Nanobody mutations against small ribosomal subunit protein bS6

The target is small ribosomal subunit protein bS6 from Desulfobulbaceae.

Target sequence: MRNYESVIIVRPSAGSEAELTGVIDKYSGVITAHEGEIGGVDRWGLKKLAYPISKETQGVYLLFRYTTSPDGIKELERLLRIDDRILKFLTVKLTGEEAPFTPSEDEGGNGDEEAAGDEAEGNDNNEDNGEDNA

Starting nanobody, numbered sequentially rather than by an antibody scheme: QVQLQESGGGLVQPGGSLRLSCAASGSTENIYRTGWYRQAPGKQREQVATIYIFDPTLYADSVKGRFTISRDNAKNTVYLQMNSLKPEDTAVYYCNARTYDDDRTAYNSWGQGTQVTVSS

The two are predicted to dock like this:
């Protein structure tokens, strides 16, 4: 079991509260089905993208913090790749302890006071174009 | 390897403003998170503000509405604009960057810190 973070960007058309809860439940279920545990899911809300992704200029951000097996990661990313609601995602393996303050708590991010930036890097898997078919 | 250099700290009166800078050098292309942390004497280091890849931002409740994190990609620099400063904001402020390698393994890099003192 290893600690992971996933930044997941959801298409705005799938960004309603009910649809986001569905996204969160689906992927939390994948994680727990592979002996994983959810440490927290932060909802960061609708944000302007640094550049368009699949014709979208905005996206709804989620941060998952969790543990799972290697098989759990494989299945999670396979499903994210084919999910039309998902514009982009990045999963990283955490190598140990964070800084002295660990953000293991669910922070419930609700701020939209972001500055635009240009550091959007996805995974290196072939991604669905994220057309609106969710 | 990413190296971080903080600057912009100093002594300021309550209600004043400072802007901190965190300049990144080295292998900066895989930074997915940059944040500001602070440590007051006798306290543990705490998260202040964070900016992630694709630009969402997070703030500690104690600084929301007063502090703003931003990024200048052309300069590989992240800023913390601190307004309405209070004596409770007195601390050493540290920049942290998380990078990932080709195996998607995350690594942390830390600056050496910059002192912010808000005199009452």
């Amino acid at each position: 079991m290893r600690n992971y973070e996933s930044v997941i960007i959801v298409r705005p058309s799938a960004g309603s509260e009910a649809e986001l809860t569905g996204v969160i439940d689906k992927y939390s279920g994948v994680i727990t089905a592979h002996e994983g545990e959810i440490g927290g899911v932060d909802r960061w809300g609708l944000k302007k993208l640094a550049y368009p992704i699949s014709k979208e200029t905005q996206g709804v951000y989620l941060l998952f913090r969790y543990t799972t097996s290697p098989d759990g990661i494989k299945e999670l990313e396979r499903l994210l790749r084919i999910d039309d609601r998902i514009l982009k995602f990045l999963t990283v393996k955490l190598t140990g302890e964070e800084a002295p303050f660990t953000p293991s708590e669910d922070e419930g991010g609700n701020g939209d006071e972001e500055a635009a930036g240009d550091e959007a890097e996805g995974n290196d898997n072939n991604e669905d174009n994220g057309e609106d078919n969710a | 390897q990413v190296q971080l250099q903080e600057s912009g700290g100093g002594l300021v009166q309550p209600g004043g403003s400072l802007r901190l800078s965190c300049a990144a050098s080295g292998s900066t292309e895989n930074i997915y998170r940059t944040g500001w942390y602070r440590q007051a004497p006798g306290k543990q280091r705490e998260q202040v503000a964070t900016i992630y890849i694709f630009d969402p931002t997070l703030y500690a409740d104690s600084v929301k509405g007063r502090f703003t994190i931003s990024r200048d990609n052309a300069k590989n620099t992240v800023y913390l604009q601190m307004n309405s400063l209070k004596p409770e904001d007195t601390a050493v402020y540290y920049c942290n960057a998380r990078t990932y390698d080709d195996d998607r393994t995350a690594y942390n890099s830390w600056g050496q810190g910059t002192q912010v003192t808000v005199s009452s």

All structures and effects on binding here are computed predictions, not measurements.

The first mutant has proline in place of binder Thr57, a CDR2 residue that grazes target Lys47. Swap it in and the nanobody is predicted to bind more weakly than the starting design, which remains the reference. The mutant cannot be placed reliably on the target, perhaps because proline restricts the loop's backbone.

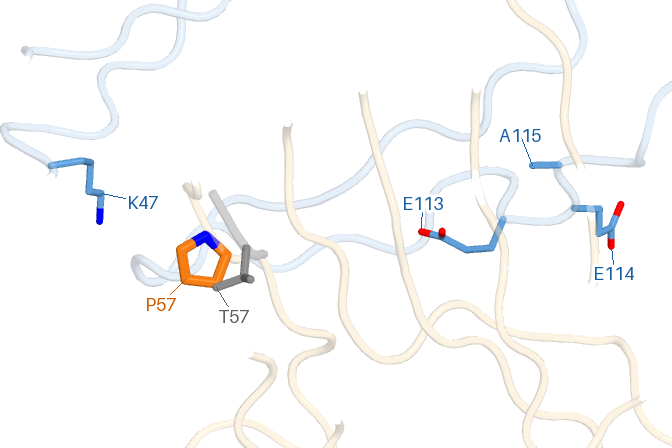
Proline in place of Thr57, with the old side chain gray, the new one orange, and target Lys47, Glu113, Glu114 and Ala115 blue. Each close-up shows one of several predicted models, with close polar atoms joined by dashes; some don't hold up in repeat predictions, and the text doesn't count them.

Leucine goes in place of binder Tyr52, which rests on target Trp44. This leaves the predicted hold far tighter, and the mutant becomes the reference. Leu52 meets target Trp44 and Tyr61. In the shifted pose, binder Arg33 gains a salt bridge to target Glu5 and contact with Trp44, while the backbone of binder Ile53 bonds to target Tyr61. The smaller side chain probably lets CDR2 settle closer.

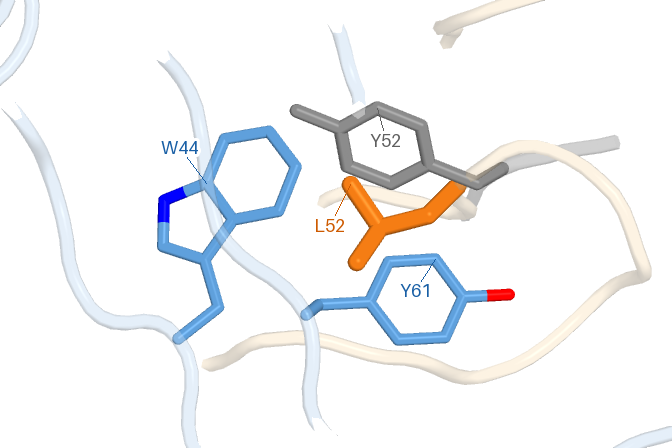
Leucine in place of Tyr52, with target Trp44 and Tyr61.

Next come threonine in place of binder Ile53, whose backbone bonds to target Tyr61, and tyrosine in place of CDR3's Thr105, which touches target Thr95. Modeling suggests a large loss of affinity against the reference. Both contacts survive and Tyr105 also reaches target Arg2 and Lys93, but binder Arg33 leaves target Trp44 and binder Phe54 leaves target Ile53. Neither mutation can be blamed alone.

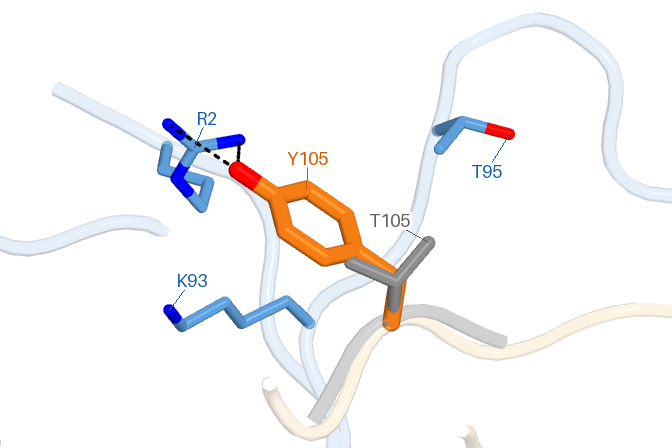
Tyrosine in place of Thr105, with target Arg2, Lys93 and Thr95.

A triple mutant has phenylalanine in place of Tyr32, valine in place of Phe54 and isoleucine in place of Ala106. On the target, the old residues respectively hydrogen-bond to Glu5, pack against Ile9, Ile53 and Lys88, and pair backbones with Lys93. The computed call is strongly unfavorable. The binder docks differently, without those bonds to Glu5 and Lys93, and Val54 misses target Ile53. Several anchors seem to go together.

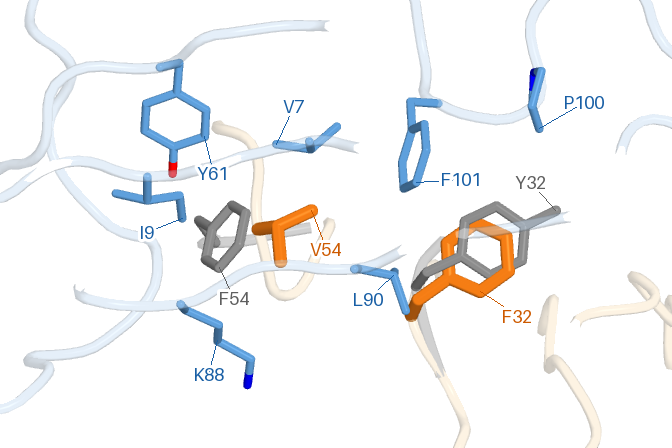
Valine in place of Phe54 and phenylalanine in place of Tyr32, with target Ile9, Tyr61, Lys88, Leu90, Pro100 and Phe101.

In CDR2, asparagines go in place of Asp55 and Thr57, and tryptophan in place of Leu58. The old residues contact target Ala50, Lys47 and Trp44, respectively. Swap these in and the modelled nanobody ends up a weaker binder. Those contacts persist and Trp58 adds target Pro103 and Gly109, but binder Arg33 leaves target Trp44. The contacts offer no clear cause.

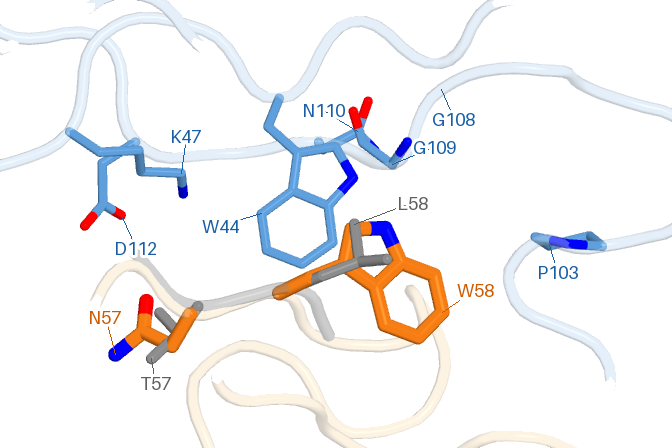
Tryptophan in place of Leu58 and asparagine in place of Thr57, with target Trp44, Lys47, Pro103 and Gly109.

Methionine in place of binder Leu52, which touches target Trp44 and Tyr61, is paired with tyrosine in place of Thr57, whose backbone bonds to target Lys47. The pair leaves the predicted hold looser than the reference's. Met52 trades target Tyr61 for Val7, and Tyr57 only brushes Lys47. Either loss could matter.

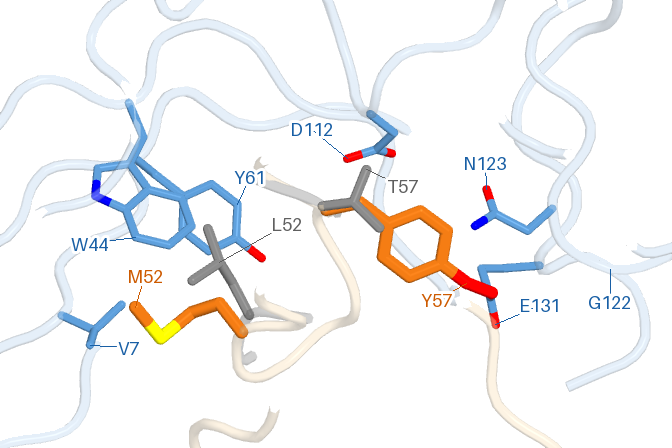
Methionine in place of Leu52 and tyrosine in place of Thr57, with target Val7, Trp44 and Tyr61.

Serine goes in place of CDR1's Arg33, which pairs with target Glu5 and leans on Trp44. Modeling suggests that the binder loses affinity. Ser33 touches target Phe101 instead. The likely cost is that a short, neutral side chain replaces neither the salt bridge nor arginine's reach.

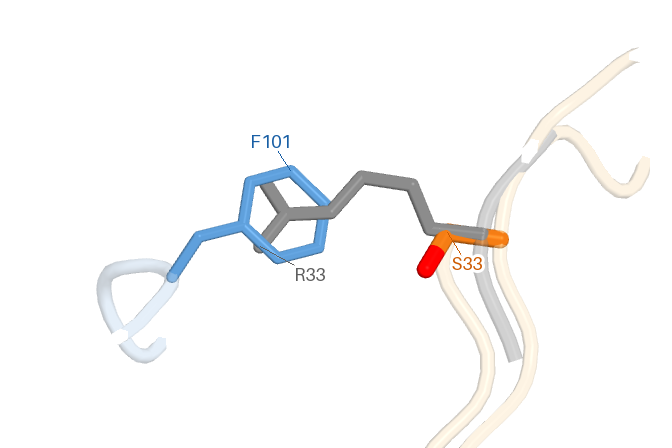
Serine in place of Arg33, with target Phe101.

Another mutant has aspartate in place of Pro56, alanine in place of Tyr100 and tyrosine in place of Thr105. On the target, the proline touches Lys47 and Tyr61, the old tyrosine covers Leu90 and Val92, and the threonine meets Thr95. The predicted effect is strongly unfavorable. No dependable pose emerges, so any cost of uncovering the hydrophobic patch or adding charge is conjecture.

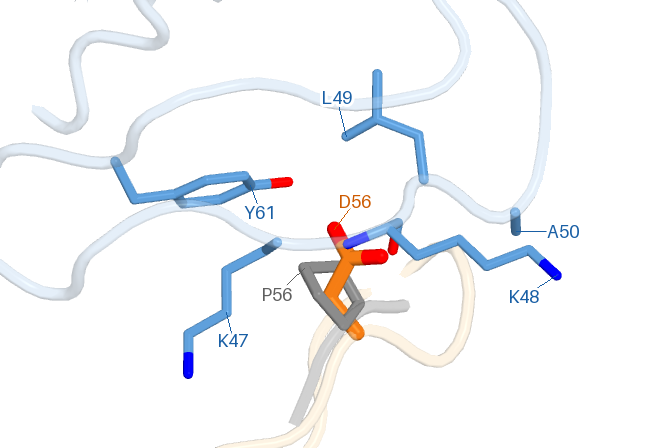
Aspartate in place of Pro56, overlaid on the reference pose, with target Lys47, Ala50 and Tyr61.

Leucine goes in place of binder Phe54, serine in place of Arg104 and phenylalanine in place of Ala106. Phe54 lies against target Ile9, Ile53 and Lys88, Arg104 against target Leu90, and Ala106 against target Val92. With these swaps, the nanobody is expected to end up a much weaker binder. Leu54 moves to target Leu49 and Tyr51, Ser104 loses target Leu90, and Phe106 adds target Leu94. Backbone pairing survives, so altered side-chain packing may be responsible.

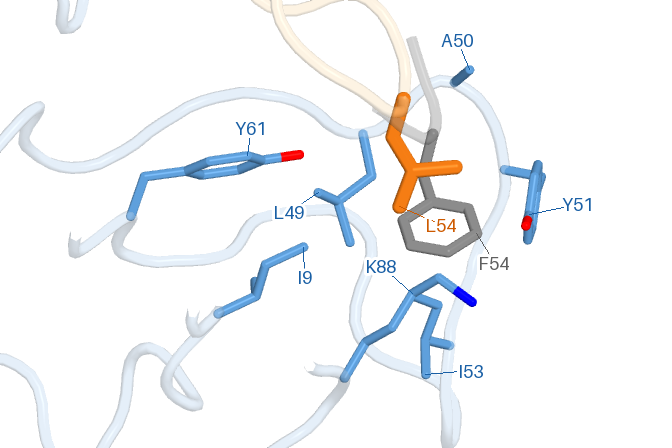
Leucine in place of Phe54, with target Ile9, Leu49, Tyr51, Ile53 and Lys88.

Isoleucine in place of binder Thr57 comes with aspartate in place of Ala106. The threonine bonds to target Lys47, and the alanine contacts target Val92, Lys93 and Thr95. The mutations leave the modelled hold looser. Bonds to target Lys47, Thr95 and Ala50 disappear, as does binder Tyr32's bond to Glu5. Asp106 sits against target Val92 and Leu94, plausibly a poor setting for a charge.

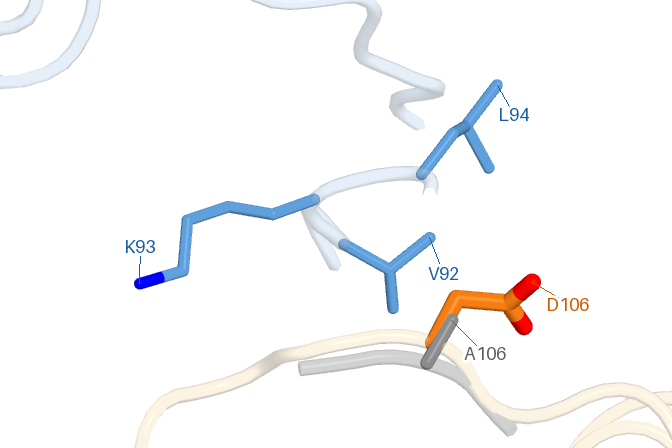
Aspartate in place of Ala106, with target Val92, Lys93 and Leu94.

Glycine goes in place of binder Pro56, which touches target Lys47 and Tyr61, and lysine in place of Leu58, which touches target Trp44. Modeling suggests that the binder gains affinity, and both mutations enter the reference. Lys58 keeps the tryptophan contact, which binder Thr50 gains and Arg33 loses. The backbones of Gly56 and Phe54 now bond to target Tyr61, and binder Ile53 reaches target Val7. A more flexible loop may allow this, though neither mutation is tested alone.

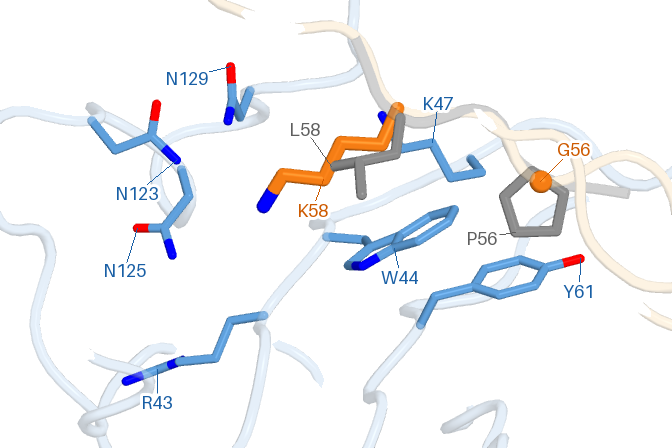
Lysine in place of Leu58 and glycine in place of Pro56, with target Trp44, Lys47 and Tyr61.

The next mutant has isoleucine in place of Arg33, valine in place of Thr57 and arginine in place of Tyr59. Arg33 pairs with target Glu5, Thr57 bonds to target Lys47, and Tyr59 has no consistent partner. The computed call is strongly unfavorable. Ile33 and Val57 merely skim the target, and Arg59 finds no lasting contact. Losing the salt bridge probably contributes, as with serine at 33.

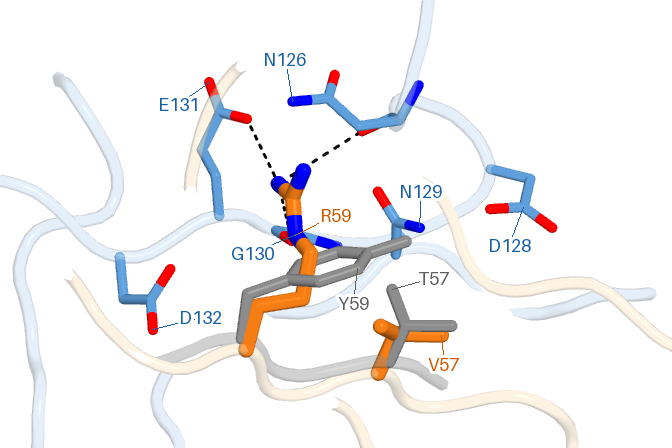
Valine in place of Thr57 and arginine in place of Tyr59, with target Asn126 and Asp128 through Asp132.

Glycine goes in place of binder Asp55, which rests on target Ala50. Swap it in and the nanobody is predicted to bind more weakly than the reference. Gly55 bonds through its backbone to target Tyr61 but leaves Ala50, and binder Ile53 leaves target Val7. The lost packing may outweigh the new bond.

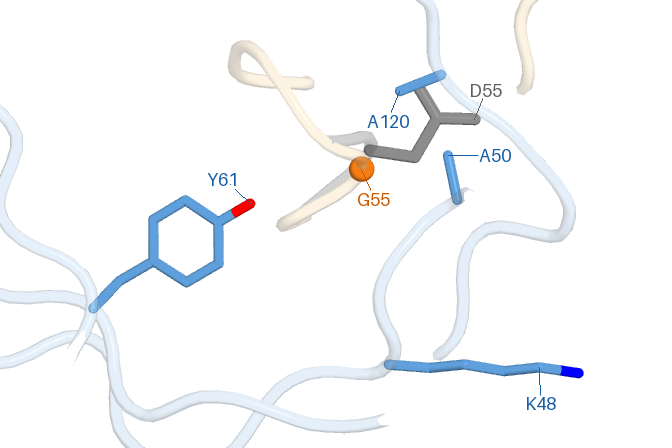
Glycine in place of Asp55, with target Lys48, Ala50 and Tyr61.

Aspartate goes in place of binder Gly56, whose backbone bonds to target Tyr61. This leaves the predicted hold far looser. As with the earlier Asp56 mutant, the pose is uncertain. A carboxylate may be hard to accommodate so near the target's aromatic rings.

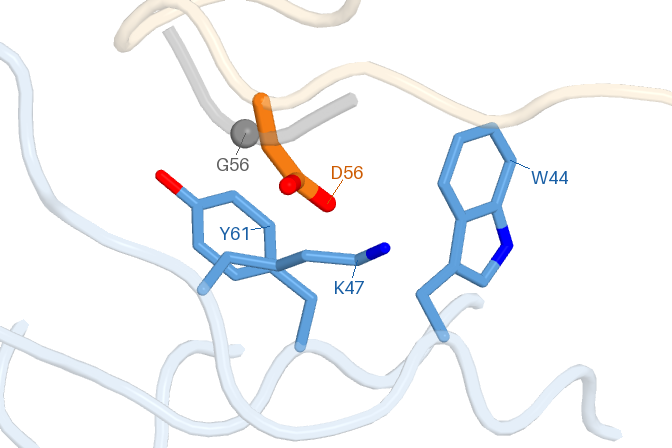
Aspartate in place of Gly56, with target Trp44, Lys47 and Tyr61.

Tryptophan goes in place of binder Phe54, glycine in place of Asp55 and glutamate in place of Asp103. Phe54 sits among target Ile9, Tyr51, Ile53 and Lys88, Asp55 touches target Ala50, and Asp103's backbone bonds to target Lys93. Modeling suggests a gain in affinity, and this mutant becomes the reference. Trp54 keeps the old contacts and extends to target Phe89 and Leu90, Gly55 bonds to target Tyr61, and Glu103 retains its backbone bond. The larger ring plausibly helps by covering more hydrophobic surface.

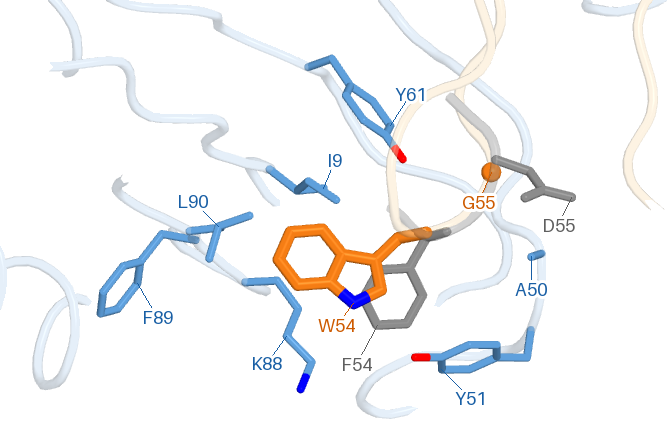
Tryptophan in place of Phe54 and glycine in place of Asp55, with target Ile9, Tyr51, Tyr61, Lys88, Phe89 and Leu90.

Phenylalanine returns in place of binder Trp54, which spans the target patch around Ile9 and Leu90, while Gly55 and Glu103 stay. The computed call is unfavorable. Phe54 keeps its backbone bonds and touches target Asp124, but loses target Tyr51, Phe89 and Leu90. This isolates a benefit of tryptophan, probably its broader packing.

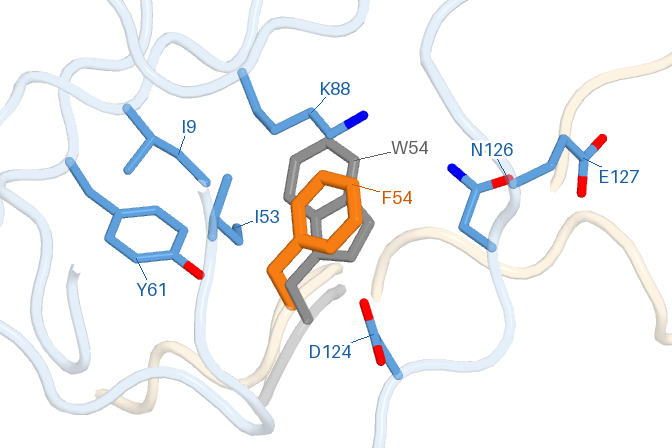
Phenylalanine in place of Trp54, with target Ile9, Ile53, Tyr61, Lys88 and Asp124.

Glutamate goes in place of binder Gly55, whose backbone bonds to target Tyr61. Swap it in and the modelled nanobody ends up a much weaker binder. Glu55 keeps that bond and touches target Ala50, but binder Trp54 loses target Leu90, and binder Leu52 trades target Leu63 for Val7. The long side chain may unseat CDR2, at a cost that a new salt bridge from binder Arg104 to target Glu77 does not repay.

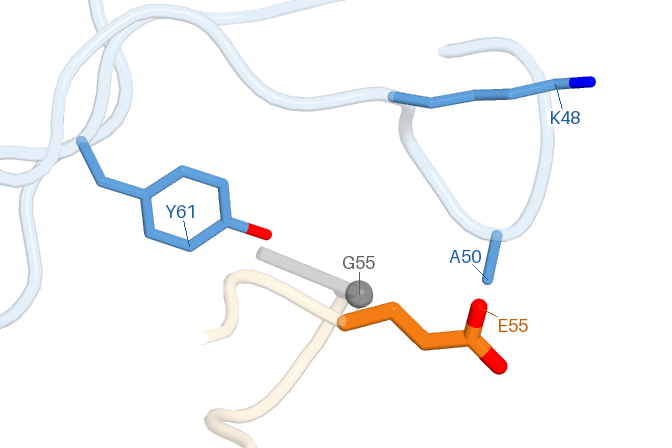
Glutamate in place of Gly55, with target Lys48, Ala50 and Tyr61.

The best design carries Leu52, Trp54, Gly55, Gly56, Lys58 and Glu103, and is predicted to bind far better than the start, with a confidently modelled interface.

Final sequence: QVQLQESGGGLVQPGGSLRLSCAASGSTENIYRTGWYRQAPGKQREQVATILIWGGTKYADSVKGRFTISRDNAKNTVYLQMNSLKPEDTAVYYCNARTYDDERTAYNSWGQGTQVTVSS

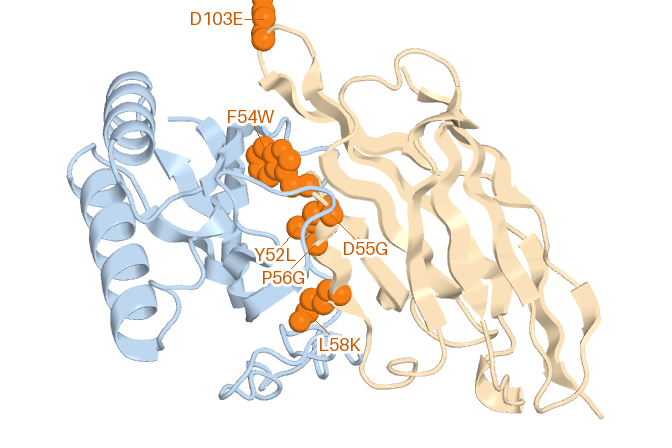
The final complex, with the target pale blue, the binder pale orange and the side chains that differ from the start as orange spheres.

Against this target, the predictions favor a close-fitting CDR2, with leucine at 52 against target Trp44, Tyr61 and Leu63, and tryptophan at 54 over the patch around target Ile9 and Leu90. They favor glycines at 55 and 56 whose backbones bond to target Tyr61, though Gly55 appears in an improvement only alongside Trp54 and Glu103, and Gly56 only alongside Lys58.

They also favor keeping binder Arg33 for its salt bridge to target Glu5, which binder Tyr32 and Arg98 also engage. In CDR3, the favored design covers target Leu90 and Val92 with Tyr100, and pairs the backbones of Arg104 and a small Ala106 with target Lys93. The predictions argue against tyrosine at binder position 52, glutamate at 55, aspartate at 56 and proline at 57. Aliphatic residues at 54, other replacements of Thr57, and bulk or charge at 106 are also suspect, though seen only in combined mutants.